# Nanobody mutants against a tetratricopeptide repeat protein

Target, a tetratricopeptide repeat protein from Bacteroidota: MASFERIEQIKTFLEKTPEDAFLNYALAIEYIALNKDDEAKSIFVKLIEVQPDYFATYYHLAKLYEREANDSKAIATYEAGINVTKRLGEKHALSELSAALEELTF

Starting nanobody (VHH): QVQLQESGGGLVQAGGSLRLSCAASAANFDLYPMGWYRQAPGKERAAAAAATPGGYGLAADSVKGRFTISRDNAKNTVYLQMNSLKPEDTAVYYCAARDLELRDLRYWGQGTQVTVSS

The site was mostly helical, with the target's hydrophobic Ile75 and Leu101 among acidic Asp71, Glu79 and Glu102. The nanobody's CDR2 loop met the target around Ile75, Glu79, Leu101 and Thr105, while CDR3 reached Asp71, Ser72 and the terminal Phe106. Every structure and binding outcome here was predicted by computation rather than measured.

All swaps were in the nanobody. Each mutant was made from, and compared with, the parent sequence, meaning the best design up to that point.

## 1. Position 52

Lysine in place of Thr52 was predicted to weaken binding. This CDR2 threonine had rested against the target's Ile75 and Leu101 and hydrogen-bonded to Glu79. The mutant could not be placed reliably. Although lysine can pair with glutamate, it was probably too long for this partly hydrophobic spot.

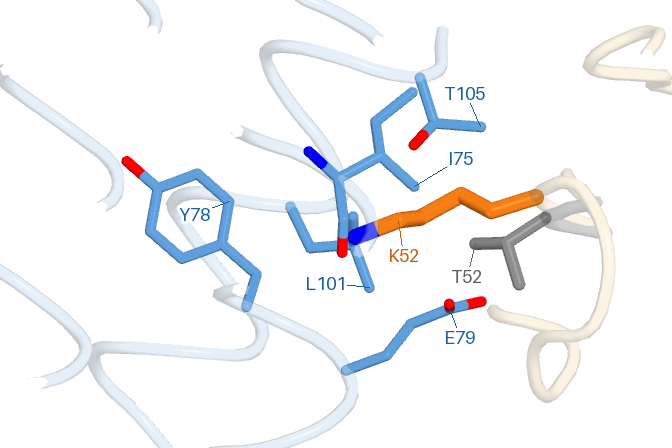
Lysine (orange) in place of Thr52 (gray), overlaid on the parent's pose, with target Ile75, Glu79 and Leu101 in blue. Each close-up shows one of several predicted models, with close polar atoms joined by dashes; the text counts only contacts that most of the models share.

## 2. Positions 53, 56 and 58

Alanine in place of Pro53, asparagine in place of Tyr56 and histidine in place of Leu58 together weakened predicted binding. Within CDR2, Pro53 and Tyr56 had only grazed the target, whereas Leu58 lay against its Leu101, Glu102 and Thr105. No dependable pose emerged. Losing the leucine's packing may have mattered, but that swap was not tested alone.

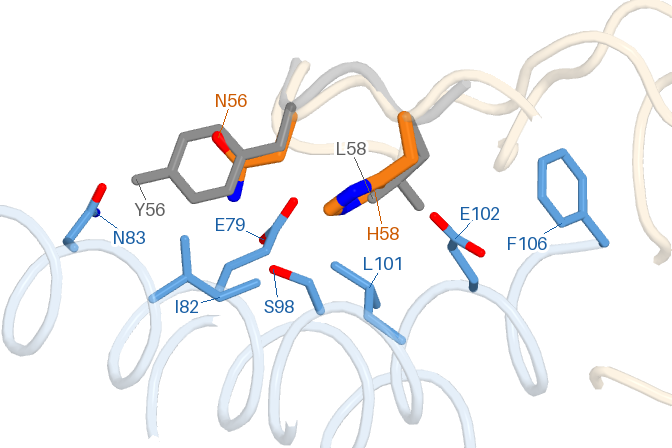
Histidine in place of Leu58 and asparagine in place of Tyr56, overlaid on the parent's pose near target Glu79, Leu101 and Glu102.

## 3. Positions 52 and 106

With asparagine in place of Thr52 and aspartate in place of Arg106, binding was predicted to weaken. The threonine had hydrogen-bonded to target Glu79, and the CDR3 arginine to the backbone of target Phe106. The mutant's placement was uncertain, but both bonds were at risk, and aspartate cannot donate a hydrogen bond as arginine does.

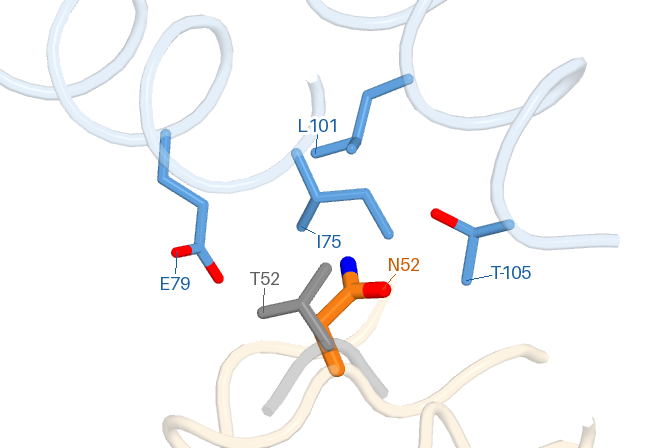
Asparagine in place of Thr52, superimposed on the parent's pose beside target Ile75, Glu79 and Leu101.

## 4. Position 33

Glycine in place of Pro33 weakened binding in the prediction. This CDR1 proline had only brushed target Ile75 and Thr105, so its contacts hardly explained why the mutant lacked a convincing pose. Glycine may have made the loop too flexible.

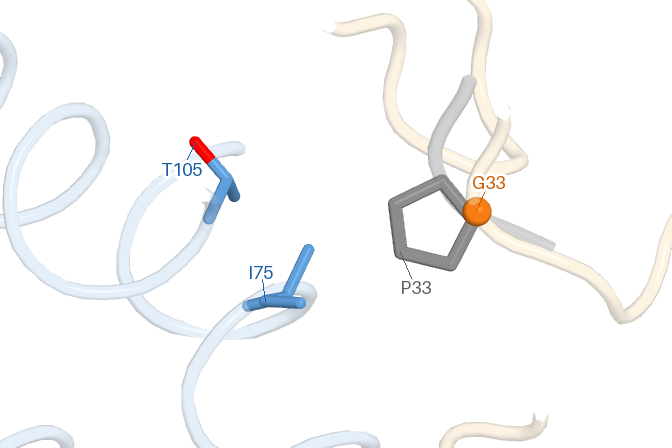
Glycine in place of Pro33, with target Ile75 and Thr105.

## 5. Positions 56 and 98

Tryptophan in place of Tyr56, combined with glutamine in place of Arg98, was predicted to weaken binding. The tyrosine had just reached target Glu79, while Arg98 in CDR3 formed a salt bridge with target Asp71. The complex could not be modelled with confidence, and either the added bulk or the lost charge could have been responsible.

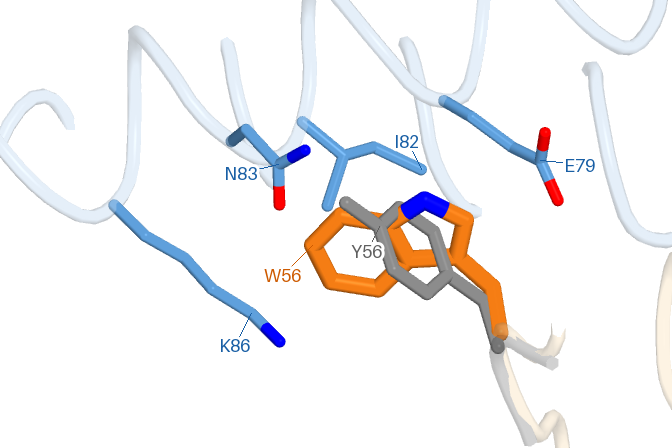
Tryptophan in place of Tyr56, overlaid on the parent's pose near target Glu79 and Ile82.

## 6. Position 98

Lysine in place of Arg98 was predicted to strengthen binding, and this mutant became the parent sequence. The salt bridge to target Asp71 gave way to hydrogen bonds with the backbone of target Leu104 and Phe106. The end of a helix exposes carbonyl oxygens, which plausibly suited lysine's compact positive tip.

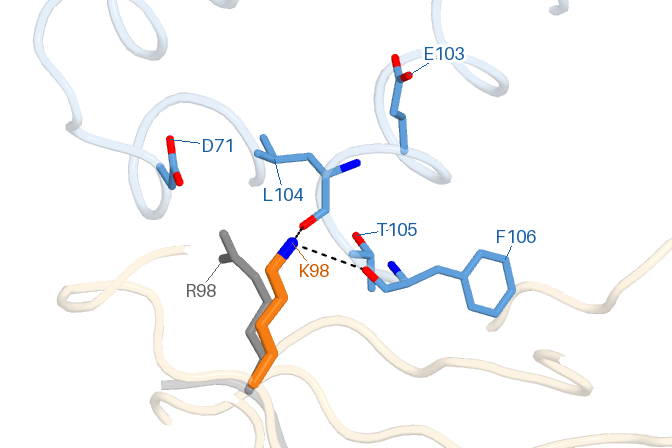
Lysine in place of Arg98, with target Asp71, Leu104 and Phe106.

## 7. Positions 52, 53 and 100

Serine in place of Thr52, leucine in place of Pro53 and methionine in place of Leu100 greatly weakened predicted binding. Thr52 and CDR3's Leu100 had both leaned on target Ile75, which Pro53 skimmed. Reshaping all of them may have spoiled the fit around that isoleucine, though there was no trustworthy pose to confirm it.

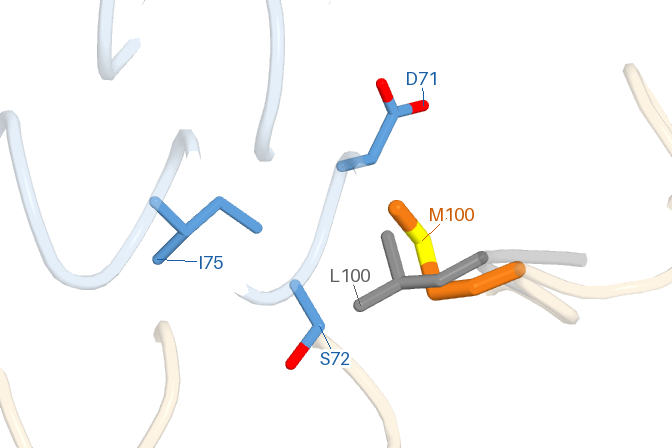
Methionine in place of Leu100, superimposed on the parent's pose beside target Asp71, Ser72 and Ile75.

## 8. Positions 52 and 98

A mutant with tryptophan in place of Thr52 and arginine in place of Lys98 was predicted to bind much more weakly. It had no well-defined pose. Arginine undid the favorable swap that had reached the target's backbone, and tryptophan was probably too large for threonine's niche among target Ile75, Glu79 and Leu101.

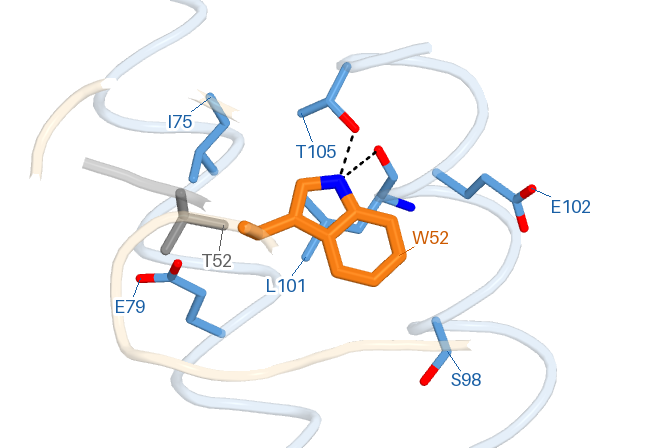
Tryptophan in place of Thr52, with target Ile75, Glu79 and Leu101.

## 9. Positions 33 and 54

With aspartate in place of Pro33 and lysine in place of Gly54, predicted binding weakened sharply. The proline had lightly touched target Ile75 and Thr105, and the CDR2 glycine target Glu79. The mutant could not be positioned with any certainty. A charge near Ile75 may have been costly, or the loop may have needed glycine's small size.

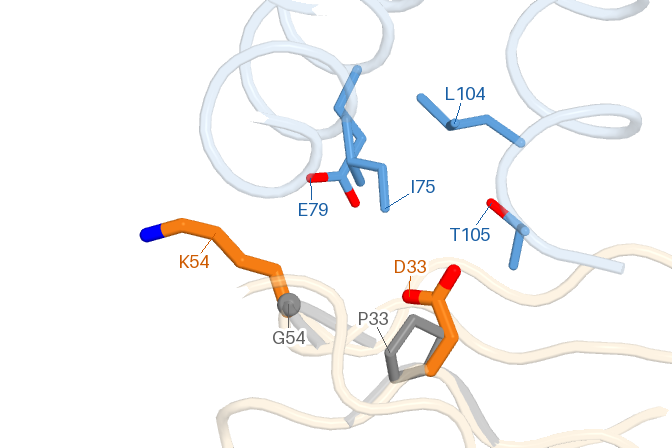
Lysine in place of Gly54 and aspartate in place of Pro33, overlaid on the parent's pose near target Ile75, Glu79 and Thr105.

## 10. Positions 33, 58 and 100

Valine in place of Pro33, phenylalanine in place of Leu58 and threonine in place of Leu100 were predicted to strengthen binding greatly. All three entered the parent sequence.

Val33 settled against target Thr105. Thr100 kept leucine's contact with target Ser72 and Ile75, though not Asp71, and added a backbone-to-backbone hydrogen bond with Ser72. Phe58 merely grazed target Phe106, doing less than leucine had. Elsewhere, Gly54 gained a backbone hydrogen bond to target Glu79 as Thr52 stopped packing there, and Lys98 traded its bond to target Leu104 for contact with Thr105. The compact valine and threonine may have seated the loops better, but no swap could be credited individually.

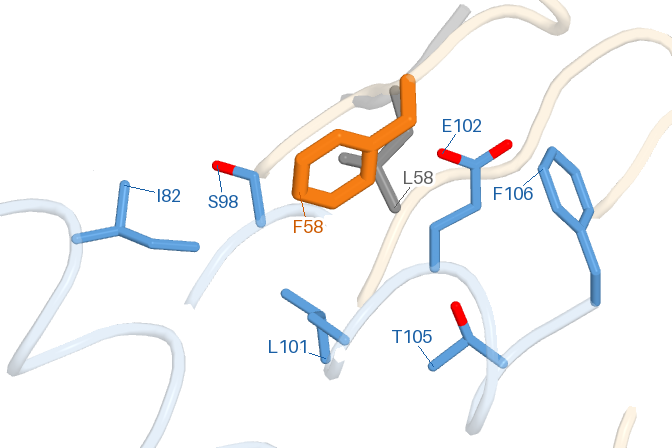
Phenylalanine in place of Leu58, with target Leu101, Glu102, Thr105 and Phe106.

## 11. Position 106

Glutamate in place of Arg106 caused a large drop in predicted binding. The arginine had hydrogen-bonded to the backbone of target Phe106, and without it no reliable pose was found. Because Phe106 ended the modelled chain, its terminal carboxylate may have attracted arginine and repelled glutamate.

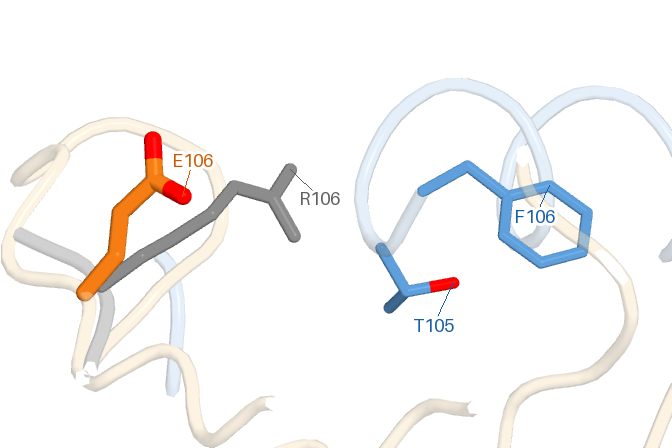
Glutamate in place of Arg106, superimposed on the parent's pose beside target Thr105 and Phe106.

## 12. Positions 58, 103 and 106

Tyrosine in place of Phe58, asparagine in place of Arg103 and lysine in place of Arg106 were predicted to weaken binding. Tyr58 gained packing against target Glu102 and Phe106, plus hydrogen bonds to Thr105 and the Phe106 backbone. In CDR3, however, Arg103 had formed a salt bridge with target Asp71 and engaged Ala69 and the Glu66 backbone, whereas asparagine scarcely reached Asp71. Lys106 held no lasting contact despite its charge. The arginine losses seemingly outweighed the tyrosine's gains.

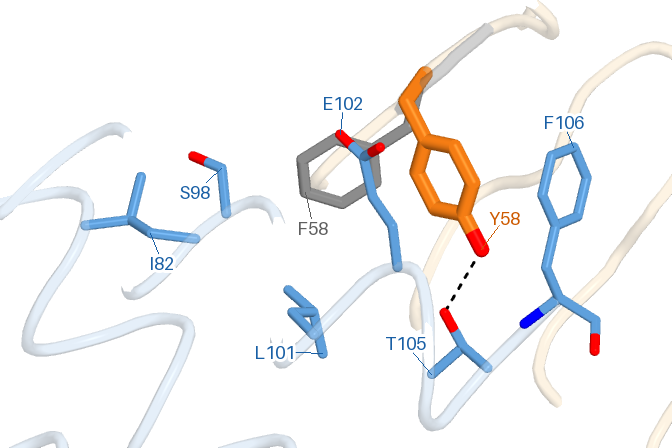
Tyrosine in place of Phe58, with target Glu102, Thr105 and Phe106.

## 13. Positions 56 and 106

Alanine in place of Tyr56 and asparagine in place of Arg106 left predicted binding far weaker. Position 56 remained marginal to the interface, while Asn106 lost the bond to the backbone of target Phe106. Thr52 took over from Lys98 in contacting target Thr105. As in mutant 11, removing the arginine was a likely cause, although alanine may have contributed.

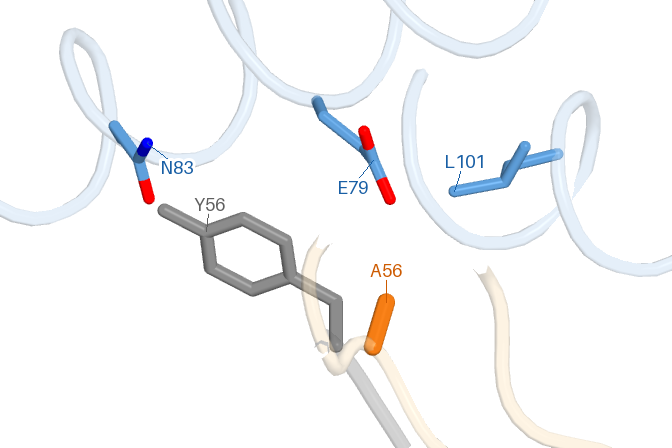
Alanine in place of Tyr56, with target Glu79 and Leu101.

## 14. Positions 56, 58 and 103

Arginine in place of Tyr56, leucine in place of Phe58 and lysine in place of Arg103 were predicted to weaken binding severely. Both aromatic residues had made only faint contact, while Arg103 engaged target Glu66, Ala69 and Asp71. Lysine may have been unable to span those partners as arginine's broad tip did, but the mutant's pose was too uncertain to tell.

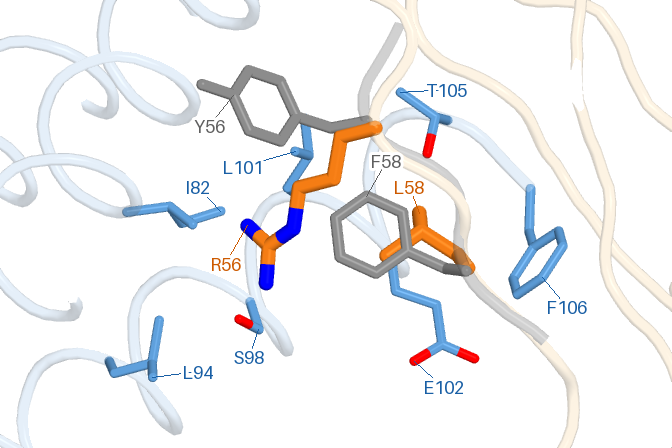
Arginine in place of Tyr56 and leucine in place of Phe58, overlaid on the parent's pose near target Ile82, Leu101 and Phe106.

## 15. Position 52

With histidine in place of Thr52, much weaker binding was predicted. Threonine had still fitted against target Ile75 and Leu101 while bonding to Glu79, and the mutant yielded no credible pose. Like lysine, asparagine and tryptophan before it, histidine probably could not supply both a hydrogen-bond donor and a nonpolar surface in so little space.

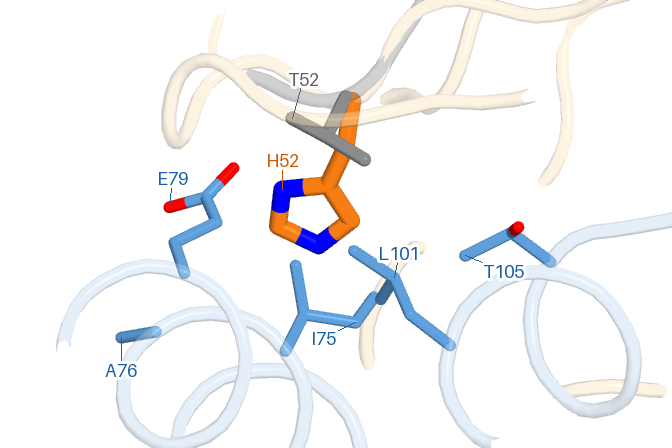
Histidine in place of Thr52, superimposed on the parent's pose beside target Ile75, Glu79 and Leu101.

## 16. Positions 30 and 56

Arginine in place of Asp30 and isoleucine in place of Tyr56 strengthened predicted binding, and both joined the parent sequence. Where tyrosine had only skimmed target Glu79, isoleucine nestled against Glu79, Ile82 and Leu101. Ala50 and Phe58 gained contact with target Thr105, while Lys98 left it and bonded again to the backbone of target Leu104.

Isoleucine's hydrophobic packing was the likelier explanation, since position 30 in CDR1 had no consistent contact before or after. Still, its charge reversal could have helped at a distance against this acidic target.

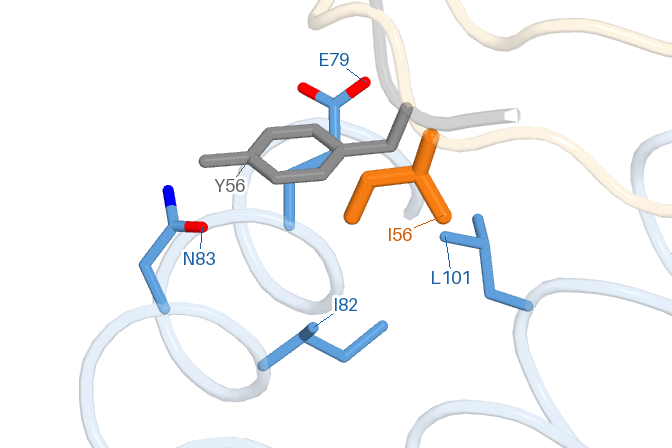
Isoleucine in place of Tyr56, with target Glu79, Ile82 and Leu101.

## 17. Positions 55, 56 and 58

Tyrosine in place of Gly55, valine in place of Ile56 and arginine in place of Phe58 were predicted to weaken binding greatly. Phe58 by now covered target Ser98, Leu101, Glu102, Thr105 and Phe106, of which arginine kept only Glu102, forming a salt bridge. Valine fell short of target Ile82, Ala50 lost target Thr105, and position 55 stayed peripheral. The new charge pair apparently could not repay the lost packing.

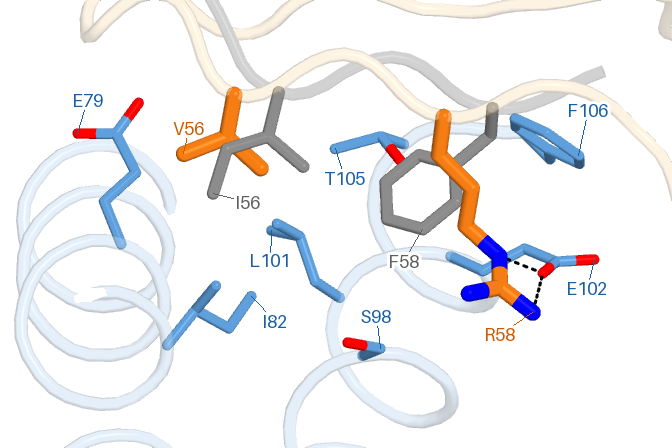
Arginine in place of Phe58 and valine in place of Ile56, with target Ile82, Leu101 and Glu102.

## 18. Positions 53, 56 and 58

With valine in place of Pro53, leucine in place of Ile56 and glutamate in place of Phe58, predicted binding fell steeply. No pose could be trusted. Glutamate removed a broadly packed ring and probably clashed in charge with target Glu102, though the other swaps may also have disturbed CDR2.

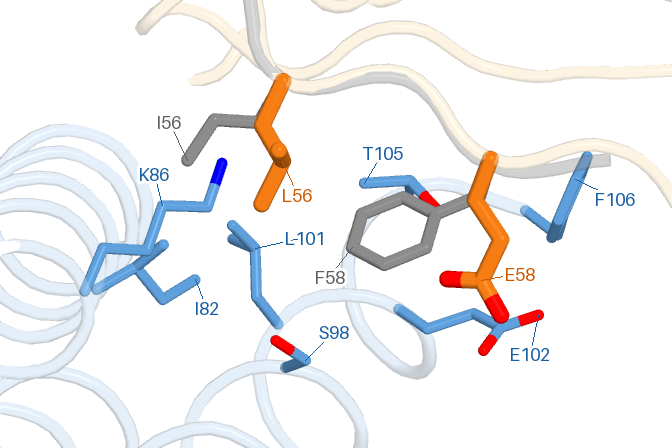
Glutamate in place of Phe58 and leucine in place of Ile56, overlaid on the parent's pose near target Ile82, Leu101 and Glu102.

## 19. Position 53

Alanine in place of Pro53 was predicted to weaken binding. Proline had brushed target Ile75 and Glu79, and alanine brushed only Glu79, against which Ile56 no longer packed. This suggested that proline served mainly to hold CDR2 in shape.

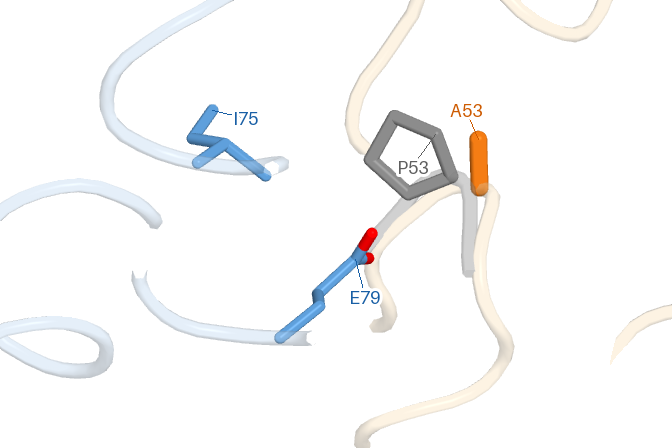
Alanine in place of Pro53, with target Ile75 and Glu79.

## The best design

Mutant 16 was the best overall, with a confidently modelled interface and far stronger predicted binding than the starting nanobody. It carried Arg30, Val33, Ile56, Phe58, Lys98 and Thr100.

Final sequence: QVQLQESGGGLVQAGGSLRLSCAASAANFRLYVMGWYRQAPGKERAAAAAATPGGIGFAADSVKGRFTISRDNAKNTVYLQMNSLKPEDTAVYYCAAKDTELRDLRYWGQGTQVTVSS

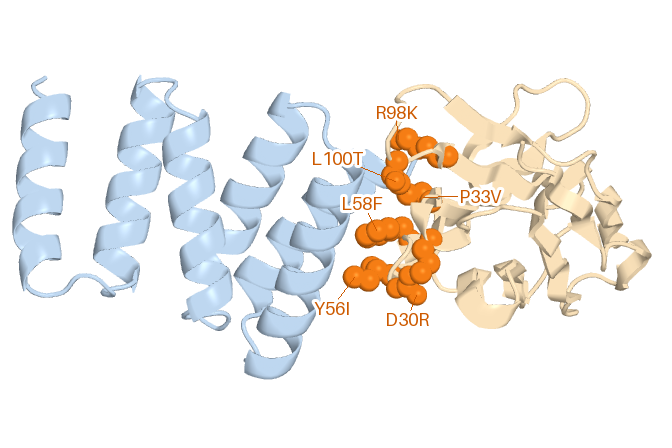
The whole final complex, with the target pale blue, the nanobody pale orange and side chains that differ from the start as orange spheres.

## What this target wanted from a binder

The predictions favored a closely fitted CDR2 over the target's Ile75, Ile82 and Leu101: threonine at 52, isoleucine at 56 and phenylalanine at 58, with Thr52 and the Gly54 backbone bonding to target Glu79 and Pro53 probably shaping the loop. Small Val33, Ala47 and Ala50 covered target Thr105 and Phe106, and Thr100 fitted against target Ser72 and Ile75. The gains at 33, 56, 58 and 100 came only in combinations.

In CDR3 they favored particular positive side chains: lysine at 98 and arginine at 106 for the backbone at the target's end, and arginine at 103 for target Asp71. They disfavored larger residues at 52, glycine at 33, alanine at 53 and an acid at 106, as well as combinations that put a charge at 58 or removed either of those arginines.